# Designing a Minibinder Against a MazG-like Nucleotide Pyrophosphohydrolase

The target was a MazG-like nucleotide pyrophosphohydrolase from an unclassified member of the Caudoviricetes, in a sequence that may be only one domain of the protein.

Target sequence: MSLLYAQKDVAQFMRTAGQVVRESPTVPEWSEGQRGPVRLIAKQLRYVSDQAEAAAEVMPTEQSLRVRLLVEELAELVEAIVTDDLVGIADGTTDLSVVNIGTMCTFGLPAGPLWDEVHASNMSKFVDGKALKDSSGKVIKGPGYFKADCGAVMYS

Starting binder design: SEEQQERIDELDVQIEGLRRHYKRQASEYAEMVKSSDDPDELLAEFEEFTQQTLEQANDLFDQLEEAFSQ

Backbone model:
Amino acid sequence: MSLLYAQKDVAQFMRTAGQVVRESPTVPEWSEGQRGPVRLIAKQLRYVSDQAEAAAEVMPTEQSLRVRLLVEELAELVEAIVTDDLVGIADGTTDLSVVNIGTMCTFGLPAGPLWDEVHASNMSKFVDGKALKDSSGKVIKGPGYFKADCGAVMYS
Amino acid sequence: SEEQQERIDELDVQIEGLRRHYKRQASEYAEMVKSSDDPDELLAEFEEFTQQTLEQANDLFDQLEEAFSQ
Repeated sequence: MSLLYAQKDVAQFMRTAGQVVRESPTVPEWSEGQRGPVRLIAKQLRYVSDQAEAAAEVMPTEQSLRVRLLVEELAELVEAIVTDDLVGIADGTTDLSVVNIGTMCTFGLPAGPLWDEVHASNMSKFVDGKALKDSSGKVIKGPGYFKADCGAVMYS
Repeated sequence: SEEQQERIDELDVQIEGLRRHYKRQASEYAEMVKSSDDPDELLAEFEEFTQQTLEQANDLFDQLEEAFSQ
């Protein structure tokens, strides 16, 4: 199934949860004081990325390769976000998706069945298409909620 | 502030230096491991070196977090 299918599913979840889904490329404005902490996270991820690269170089395994690729793309994406680099964000989100699917391939995981199960579980949090919220505004699980059973579907 | 930015810039230089040092040493360890009949000691040395540089990096990140808070 295409990445467009997955994006439509996640957009449905986000809208139901009251999150903003944009229809065209946009850089949202930062909240006052929030960029600094995220810049720190970007620097920490870059350091961890070098460590993951070193591990894959010193101890080359399928596992160390997958960890390296995931961390590298995540670090690049977070840096693009913190610097308002929209082209870098587009590149980074696509590349992260590719390496994440590559990890599924390495472990023999069936993307379609797993996706559908997780999406159904996420949507089961809502009641009549609406998010229930606690006193803090956090989305809580409705009475129809069921936990995704990836173990059941991954052998389909 | 200008003082805040100067402190951040100084810490960035130190972090970059530590990153470059770690990468150079990791490459050297990788070559030694590839050519070794008994790499276990080399892997243990690399793990200890990684822990030491991570502790140094975390100290610098703590200082950077403090600088961003000013």

Nothing was tested at the bench: the structures and the effects on binding described here are all a model's predictions.

## Both helices against the target's Leu40 to Val58 surface

The first candidate carried four mutations in the binder's helix 1: D12Y, L18M, K23R and A30G. In the starting design, Asp12 formed a salt bridge with target Lys43, Leu18 lay against target Tyr47, Lys23 rested on target Asp50, and Ala30 sat against target Glu57 and Val58. The candidate was a poorer predicted binder than the starting design, which therefore remained the working design. The model did not settle on a bound arrangement, so the new contacts cannot be read. One plausible cost was the loss of Asp12's negative charge opposite Lys43, but the four changes were not separated.

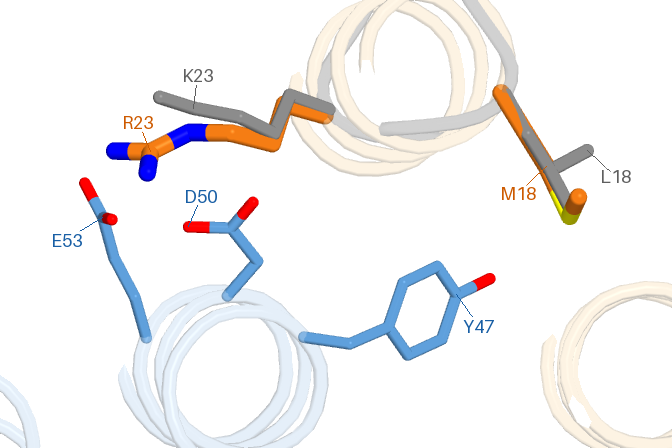
K23R and L18M, laid onto the earlier design's pose, near target Tyr47, Asp50 and Glu53; the old side chains are gray, the new ones orange and the target's residues blue. Dashes in these pictures mark polar contacts in a single prediction; the text counts only contacts that most of the models share.

The next candidate combined A26L in helix 1 with F61I and E65V in helix 2. Ala26 had touched target Ala54. Phe61 had covered target Leu40, Lys43, Gln44 and Tyr47, and Glu65 had lain against Leu40. Predicted affinity decreased, and the working design was kept. No reliable pose emerged for the new side chains. Isoleucine is non-polar like phenylalanine but has no aromatic ring, which may have mattered beside Tyr47, although the other two mutations could equally have contributed.

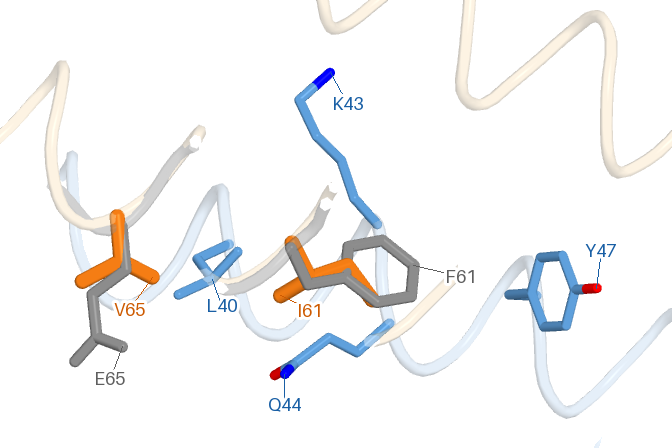
F61I and E65V, laid onto the earlier design's pose, with target Leu40, Lys43, Gln44 and Tyr47.

A single mutation followed, A26S, at the helix 1 position that rested on target Ala54. On its own it was predicted to weaken binding, and it was not carried forward. The placement of Ser26 was uncertain, so the contacts do not explain the result. Serine's polar hydroxyl may have suited the non-polar Ala54 less well than alanine's methyl group did in this design.

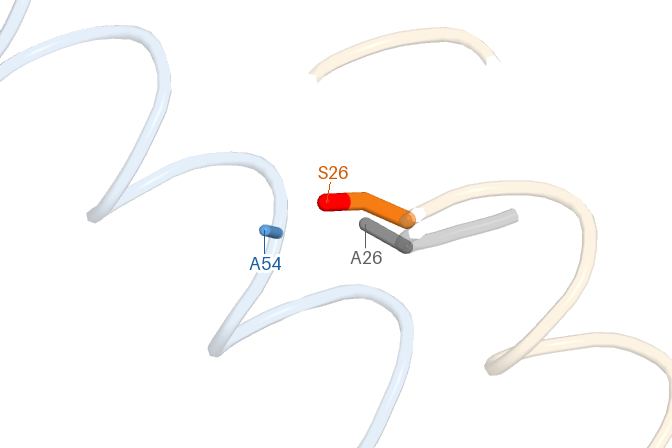
A26S beside target Ala54.

Another candidate changed both helices, with R19M and S27N in helix 1 and L54F and F68D in helix 2. Arg19 had paired its charge with target Asp50 and lain along Arg46 and Tyr47, despite the like charge of Arg46. Ser27 had only grazed target Glu57, and Leu54 had made slight contact with Tyr47 and Gln51. Phe68 had covered Leu40. The candidate was inferior by the score, and the working design stood. Its interface could not be resolved with confidence. Methionine cannot replace arginine's charge opposite Asp50, which is one likely loss among four untangled changes.

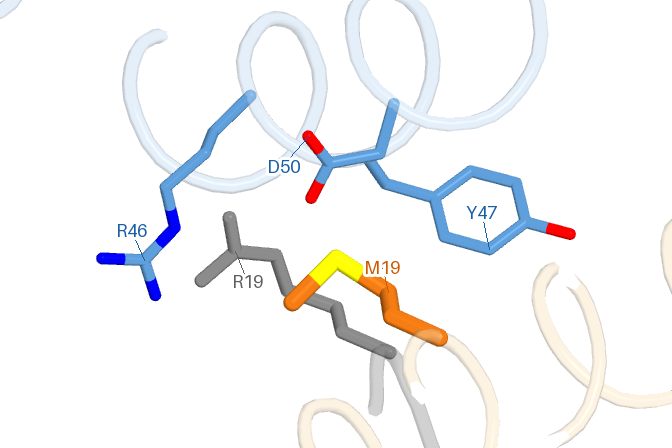
R19M near target Arg46, Tyr47 and Asp50.

## The Leu40 end of helix 2 and the acidic edge

The mutation F68Y was then made alone, near the end of helix 2, where Phe68 lay against target Leu40. It was predicted to strengthen binding, and the tyrosine was carried into the working design. Tyr68 kept the contact with Leu40 and also reached target Arg39. The likely reason is that tyrosine retains the aromatic ring while adding a polar hydroxyl, a reasonable match for a surface that is part greasy and part charged.

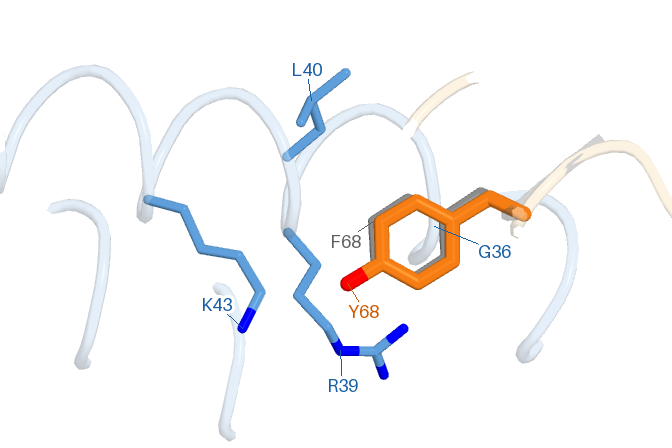
F68Y with target Gly36, Arg39, Leu40 and Lys43.

Two methionines came next, F61M and E65M, both in helix 2. Phe61 still covered target Leu40, Lys43, Gln44 and Tyr47, and Glu65 still touched Leu40. The pair was a far poorer predicted binder than the working design and was dropped. The model gave no dependable position for either methionine. As with isoleucine earlier, the aromatic ring at position 61 was gone, a probable cause that the accompanying change at position 65 leaves unproven.

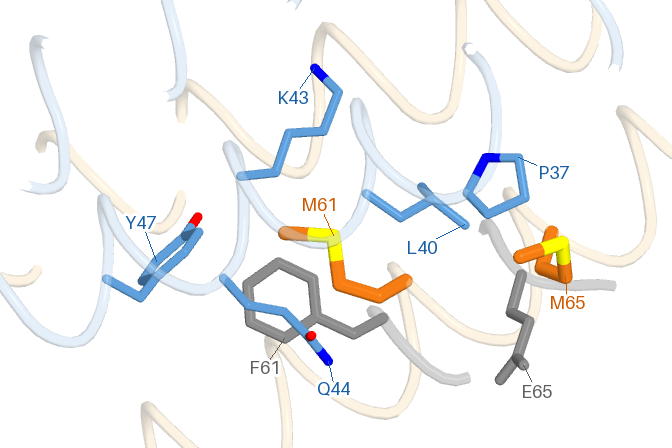
F61M and E65M with target Pro37, Leu40, Lys43, Gln44 and Tyr47.

K23R was then tried by itself in helix 1, where Lys23 rested on target Asp50. Predicted affinity was essentially unchanged, and the working design kept its lysine. Arg23 still lay on Asp50, touched Glu53 as well, and formed salt bridges with Glu53 and Glu57. Elsewhere, the binder's Tyr68 lost its contact with Arg39. Both lysine and arginine carry a positive charge suited to this acidic edge, which may be why the exchange was nearly neutral.

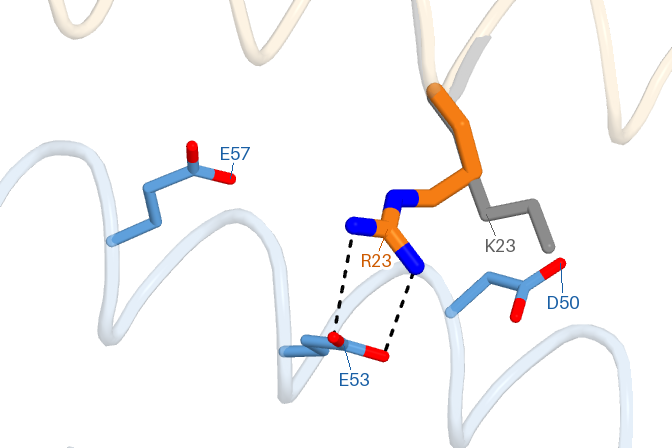
K23R with target Asp50, Glu53 and Glu57.

The following candidate joined A26D in helix 1 to F61M and E65K in helix 2. The residues replaced were those resting on target Ala54 (Ala26), on Leu40, Lys43, Gln44 and Tyr47 (Phe61), and on Leu40 (Glu65). The combination was predicted to weaken binding greatly, so it was set aside. Its new contacts were too uncertain to interpret. Aspartate would place a charge where a small non-polar group had met Ala54, a poor exchange in principle, but the trio does not show how the loss was divided.

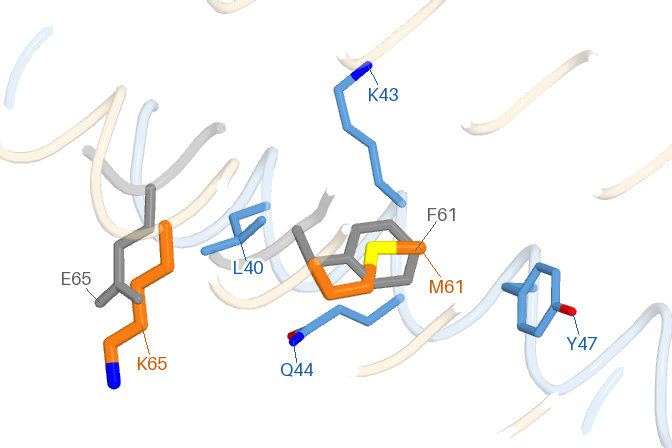
F61M and E65K with target Leu40, Lys43, Gln44 and Tyr47.

## The aromatic side chains and Ala26

The mutations Y22M and F46M replaced one aromatic residue on each helix. Tyr22 had lain against target Gln51 and Ala54, while Phe46 had covered Ala54, Val58 and Met59. By the score, the double mutant was inferior, and it was not adopted. Here the pose was clear: Met22 touched Tyr47, Asp50 and Gln51 but no longer Ala54, and Met46 kept only Val58. Tyr68 also lost Arg39. Methionine's lack of a broad aromatic face probably reduced coverage, especially at position 46, though the two effects were not isolated.

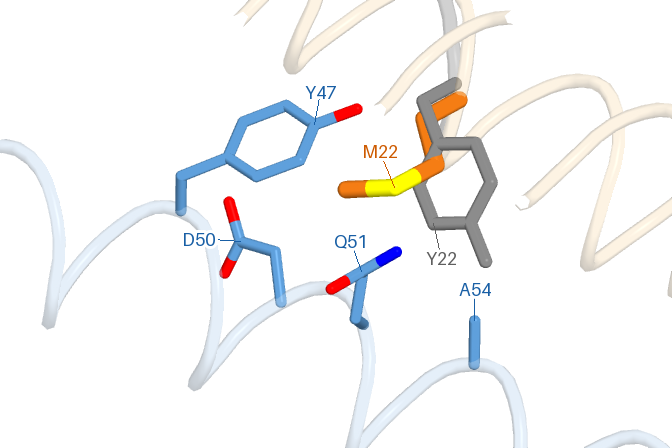
Y22M with target Tyr47, Asp50, Gln51 and Ala54.

A candidate with A26W, A30Y and F61K followed. Ala26 had met target Ala54, Ala30 had met Glu57 and Val58, and Phe61 had covered Leu40, Lys43, Gln44 and Tyr47. Predicted affinity decreased sharply, leaving the working design in place. No trustworthy interface was obtained. Lys61 would bring a positive charge close to target Lys43, a likely source of repulsion, while the two bulky replacements for alanine may also have done harm.

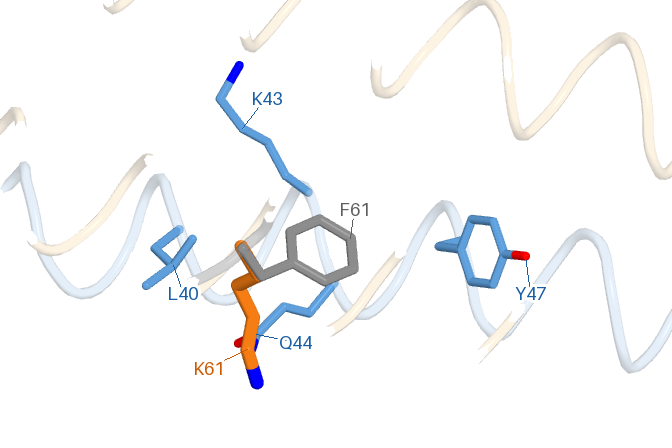
F61K, laid onto the earlier design's pose, with target Leu40, Lys43, Gln44 and Tyr47.

Position 61 was next changed alone, by F61Y, with Phe61 again lying across target Leu40, Lys43, Gln44 and Tyr47. This mutation too made a poorer predicted binder, and phenylalanine was retained. The pose of Tyr61 was not well determined. Since tyrosine preserves the ring, the added polar hydroxyl is the likelier difficulty, which suggests that this spot favored an aromatic side chain without a polar group.

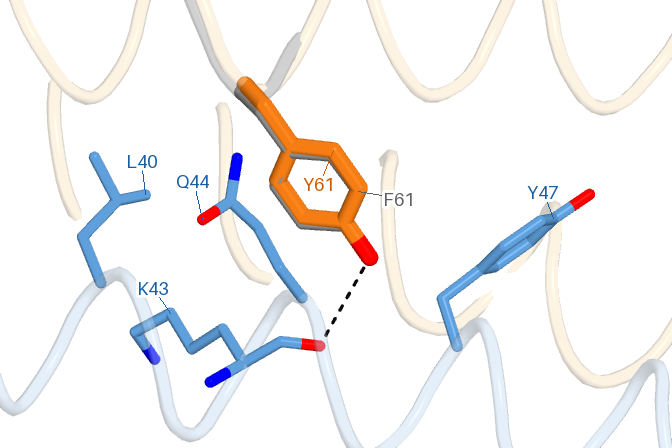
F61Y with target Leu40, Lys43, Gln44 and Tyr47.

Two neighboring helix 1 residues were altered together in A26G and S27A. Ala26 touched target Ala54, and Ser27 made a hydrogen bond to target Glu57. The pair was predicted to weaken binding and was rejected. The model could not place the altered residues firmly. Alanine at position 27 cannot form a side-chain hydrogen bond with Glu57, a plausible loss, but the glycine at position 26 also removed a small non-polar group.

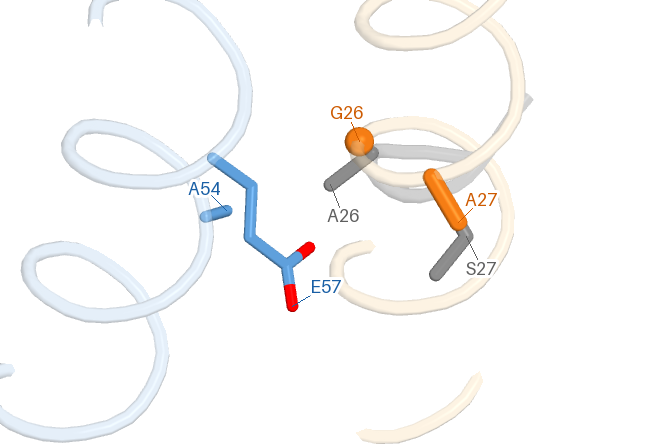
A26G and S27A with target Ala54 and Glu57.

## The Ala54 to Met59 end

A26S returned in the next candidate, this time with F46W in helix 2. Ala26 rested on target Ala54, and Phe46 covered Ala54, Val58 and Met59. Together they were superior by the score, and both entered the working design. Trp46 kept all of Phe46's contacts and added Ala55, whereas Ser26 made only slight contact with Ala54 and Val58. The larger aromatic surface of tryptophan is the likelier source of the gain, given that A26S alone had looked unfavorable in the starting design, but F46W was never tested alone.

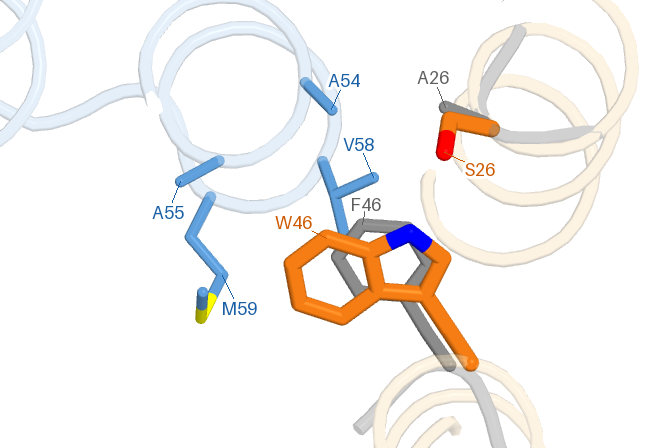
F46W and A26S with target Ala54, Ala55, Val58 and Met59.

Four mutations were then combined: K23R and S27R in helix 1, and L54G and E65G in helix 2. Lys23 lay on target Asp50, Ser27 hydrogen-bonded to Glu57, Leu54 rested on Tyr47, and Glu65 touched Leu40. The candidate was a better predicted binder and became the working design. Arg23 kept Asp50, while Arg27 came only lightly near Glu57. Gly54 and Gly65 retained little contact, and a hydrogen bond from the backbone of the binder's Thr53 to Tyr47 disappeared. Extra positive charge near acidic residues may have helped, but the listed contacts do not account for the improvement.

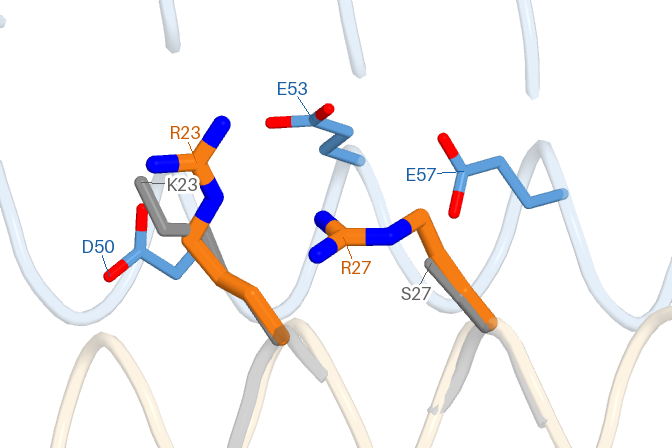
K23R and S27R with target Asp50, Glu53 and Glu57.

E2A, L43I and T50N were introduced next. Glu2, in helix 1, had no steady contact with the target. In helix 2, Leu43 lay against target Met59, and Thr50 brushed Gln51. The candidate scored about level with the working design, which was retained. Ile43 kept Met59, and Asn50 lightly touched Tyr47 and Gln51. Around them, Tyr22 and Thr53 gained contact with Tyr47, Arg23 gained a salt bridge with Asp50, and Arg19 lost Tyr47. Leucine and isoleucine are similar in size and polarity, which fits the small net effect.

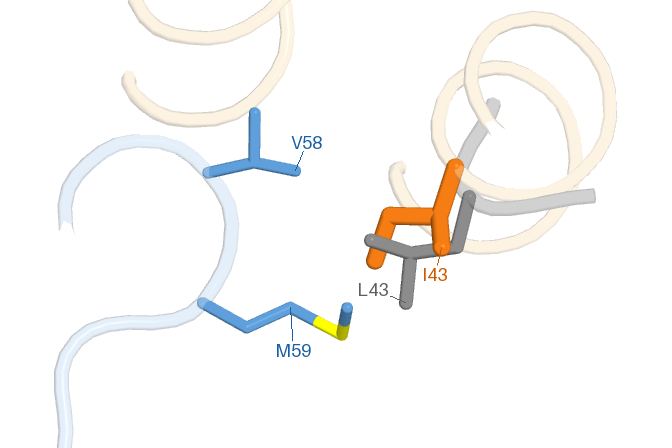
L43I with target Val58 and Met59.

L43I then appeared in different company, alongside S1G and E47L. Ser1, in the loop at the start of the chain, made no steady target contact; Leu43 rested on target Met59; and Glu47, in helix 2, only skimmed Met59. Predicted affinity increased, and all three mutations were carried forward. Ile43 again held Met59, but neither Gly1 nor Leu47 made a steady contact. The contacts therefore do not explain the gain, and it cannot be assigned to any one of the three.

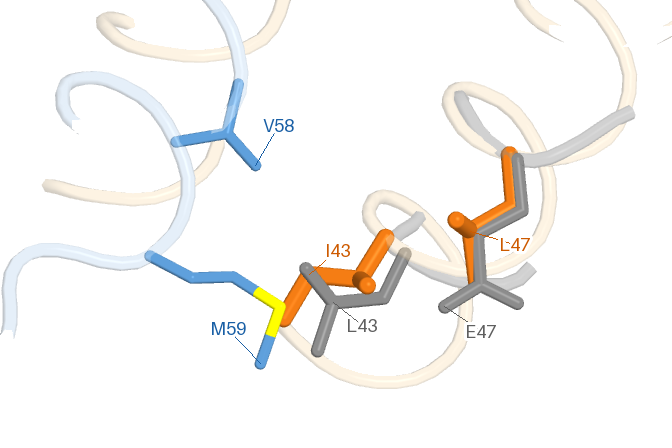
L43I and E47L with target Val58 and Met59.

## Tyr22, Arg27 and the Met59 contact

The single mutation Y22F was made in helix 1, where Tyr22 lay against target Asp50, Gln51 and Ala54. It left predicted binding much as it was, and tyrosine stayed in the working design. Phe22 held the same three residues, and Trp46 gained contact with Met59. The tyrosine's hydroxyl apparently contributed little here, with the aromatic ring doing most of the work.

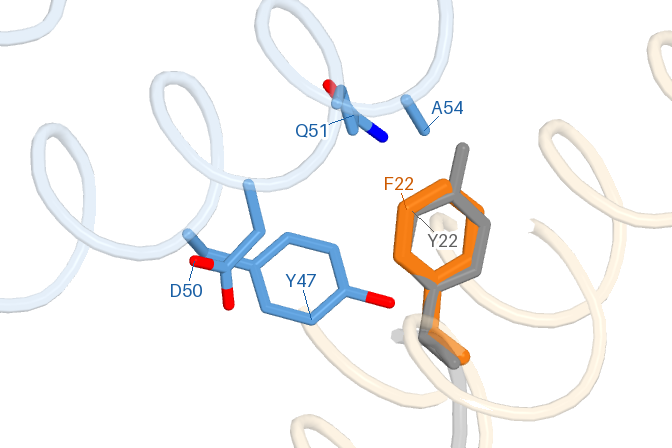
Y22F with target Tyr47, Asp50, Gln51 and Ala54.

Y22F was then joined by V13A, R27K and S35A, all in helix 1. Val13 and Ser35 had no steady target contact, Tyr22 lay on target Asp50, Gln51 and Ala54, and Arg27 formed a salt bridge with Glu53. The combination was about equal to the working design and did not replace it. Phe22 preserved its contacts, Lys27 only lightly met Glu57, and Trp46 again gained Met59. Lysine's retained positive charge may explain why losing the arginine's salt bridge cost little.

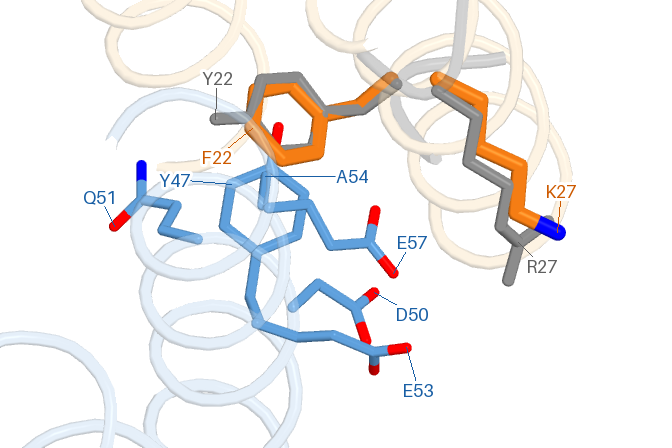
Y22F and R27K with target Tyr47, Asp50, Gln51, Glu53, Ala54 and Glu57.

A further candidate combined D12N and A30K in helix 1 with I43Y in helix 2. Asp12 formed its salt bridge with target Lys43, Ala30 sat against Glu57 and Val58, and Ile43 rested on Met59. The candidate was predicted to bind far more weakly, and the working design was unchanged. Its interface was not reliably modelled. Asparagine lacks the charge that aspartate offered Lys43, a likely contributor, but the effects of the larger side chains at positions 30 and 43 cannot be separated from it.

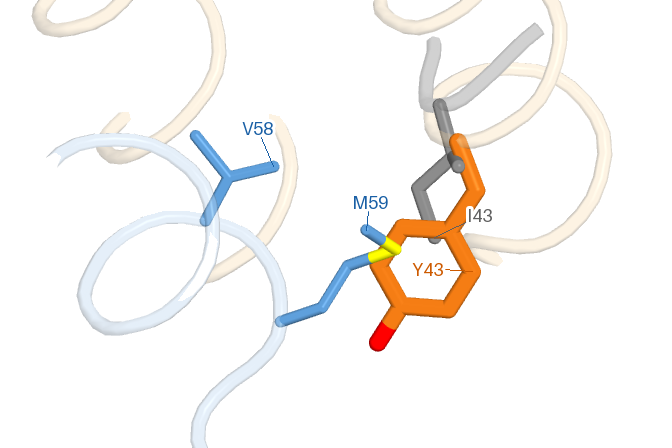
I43Y with target Val58 and Met59.

The best design overall was thus the one that had gained S1G, L43I and E47L, on top of F68Y, A26S, F46W, K23R, S27R, L54G and E65G. It was a far better predicted binder than the starting design.

Final binder design: GEEQQERIDELDVQIEGLRRHYRRQSREYAEMVKSSDDPDELIAEWLEFTQQTGEQANDLFDQLGEAYSQ

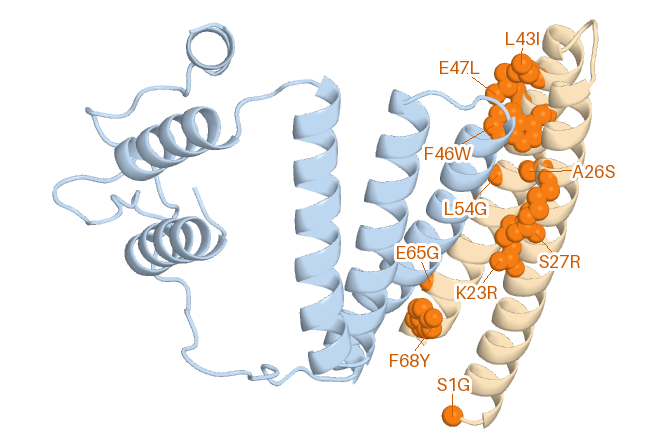
The whole final complex, with the target pale blue, the binder pale orange and the side chains that differ from the start shown as orange spheres.

## What this target wants from a binder

The predictions favor a non-polar aromatic residue at binder position 61, against target Leu40, Lys43, Gln44 and Tyr47. Phenylalanine outscored tyrosine in a direct comparison, and candidates with isoleucine, methionine or lysine there also fell behind. At position 68, by contrast, tyrosine was preferred to phenylalanine, beside Leu40 and Arg39. Tryptophan at position 46 is the favored choice against Ala54, Ala55 and Val58, though its benefit was never isolated. Position 22 calls for an aromatic ring, with tyrosine and phenylalanine nearly equivalent.

Charge should complement the target. Asp12 faces Lys43, and Arg19 pairs with Asp50; replacements at both positions appeared only in weaker combinations. Lysine or arginine suits position 23, and a positive residue at position 27 fits the edge formed by Glu53 and Glu57. Leucine or isoleucine serves position 43 against Met59.

Bulk or charge at positions 26 and 30 is best avoided, as is a positive charge at position 61, near Lys43. These cautions are tentative where mutations were combined, and serine at position 26 was unfavorable alone yet acceptable alongside Trp46.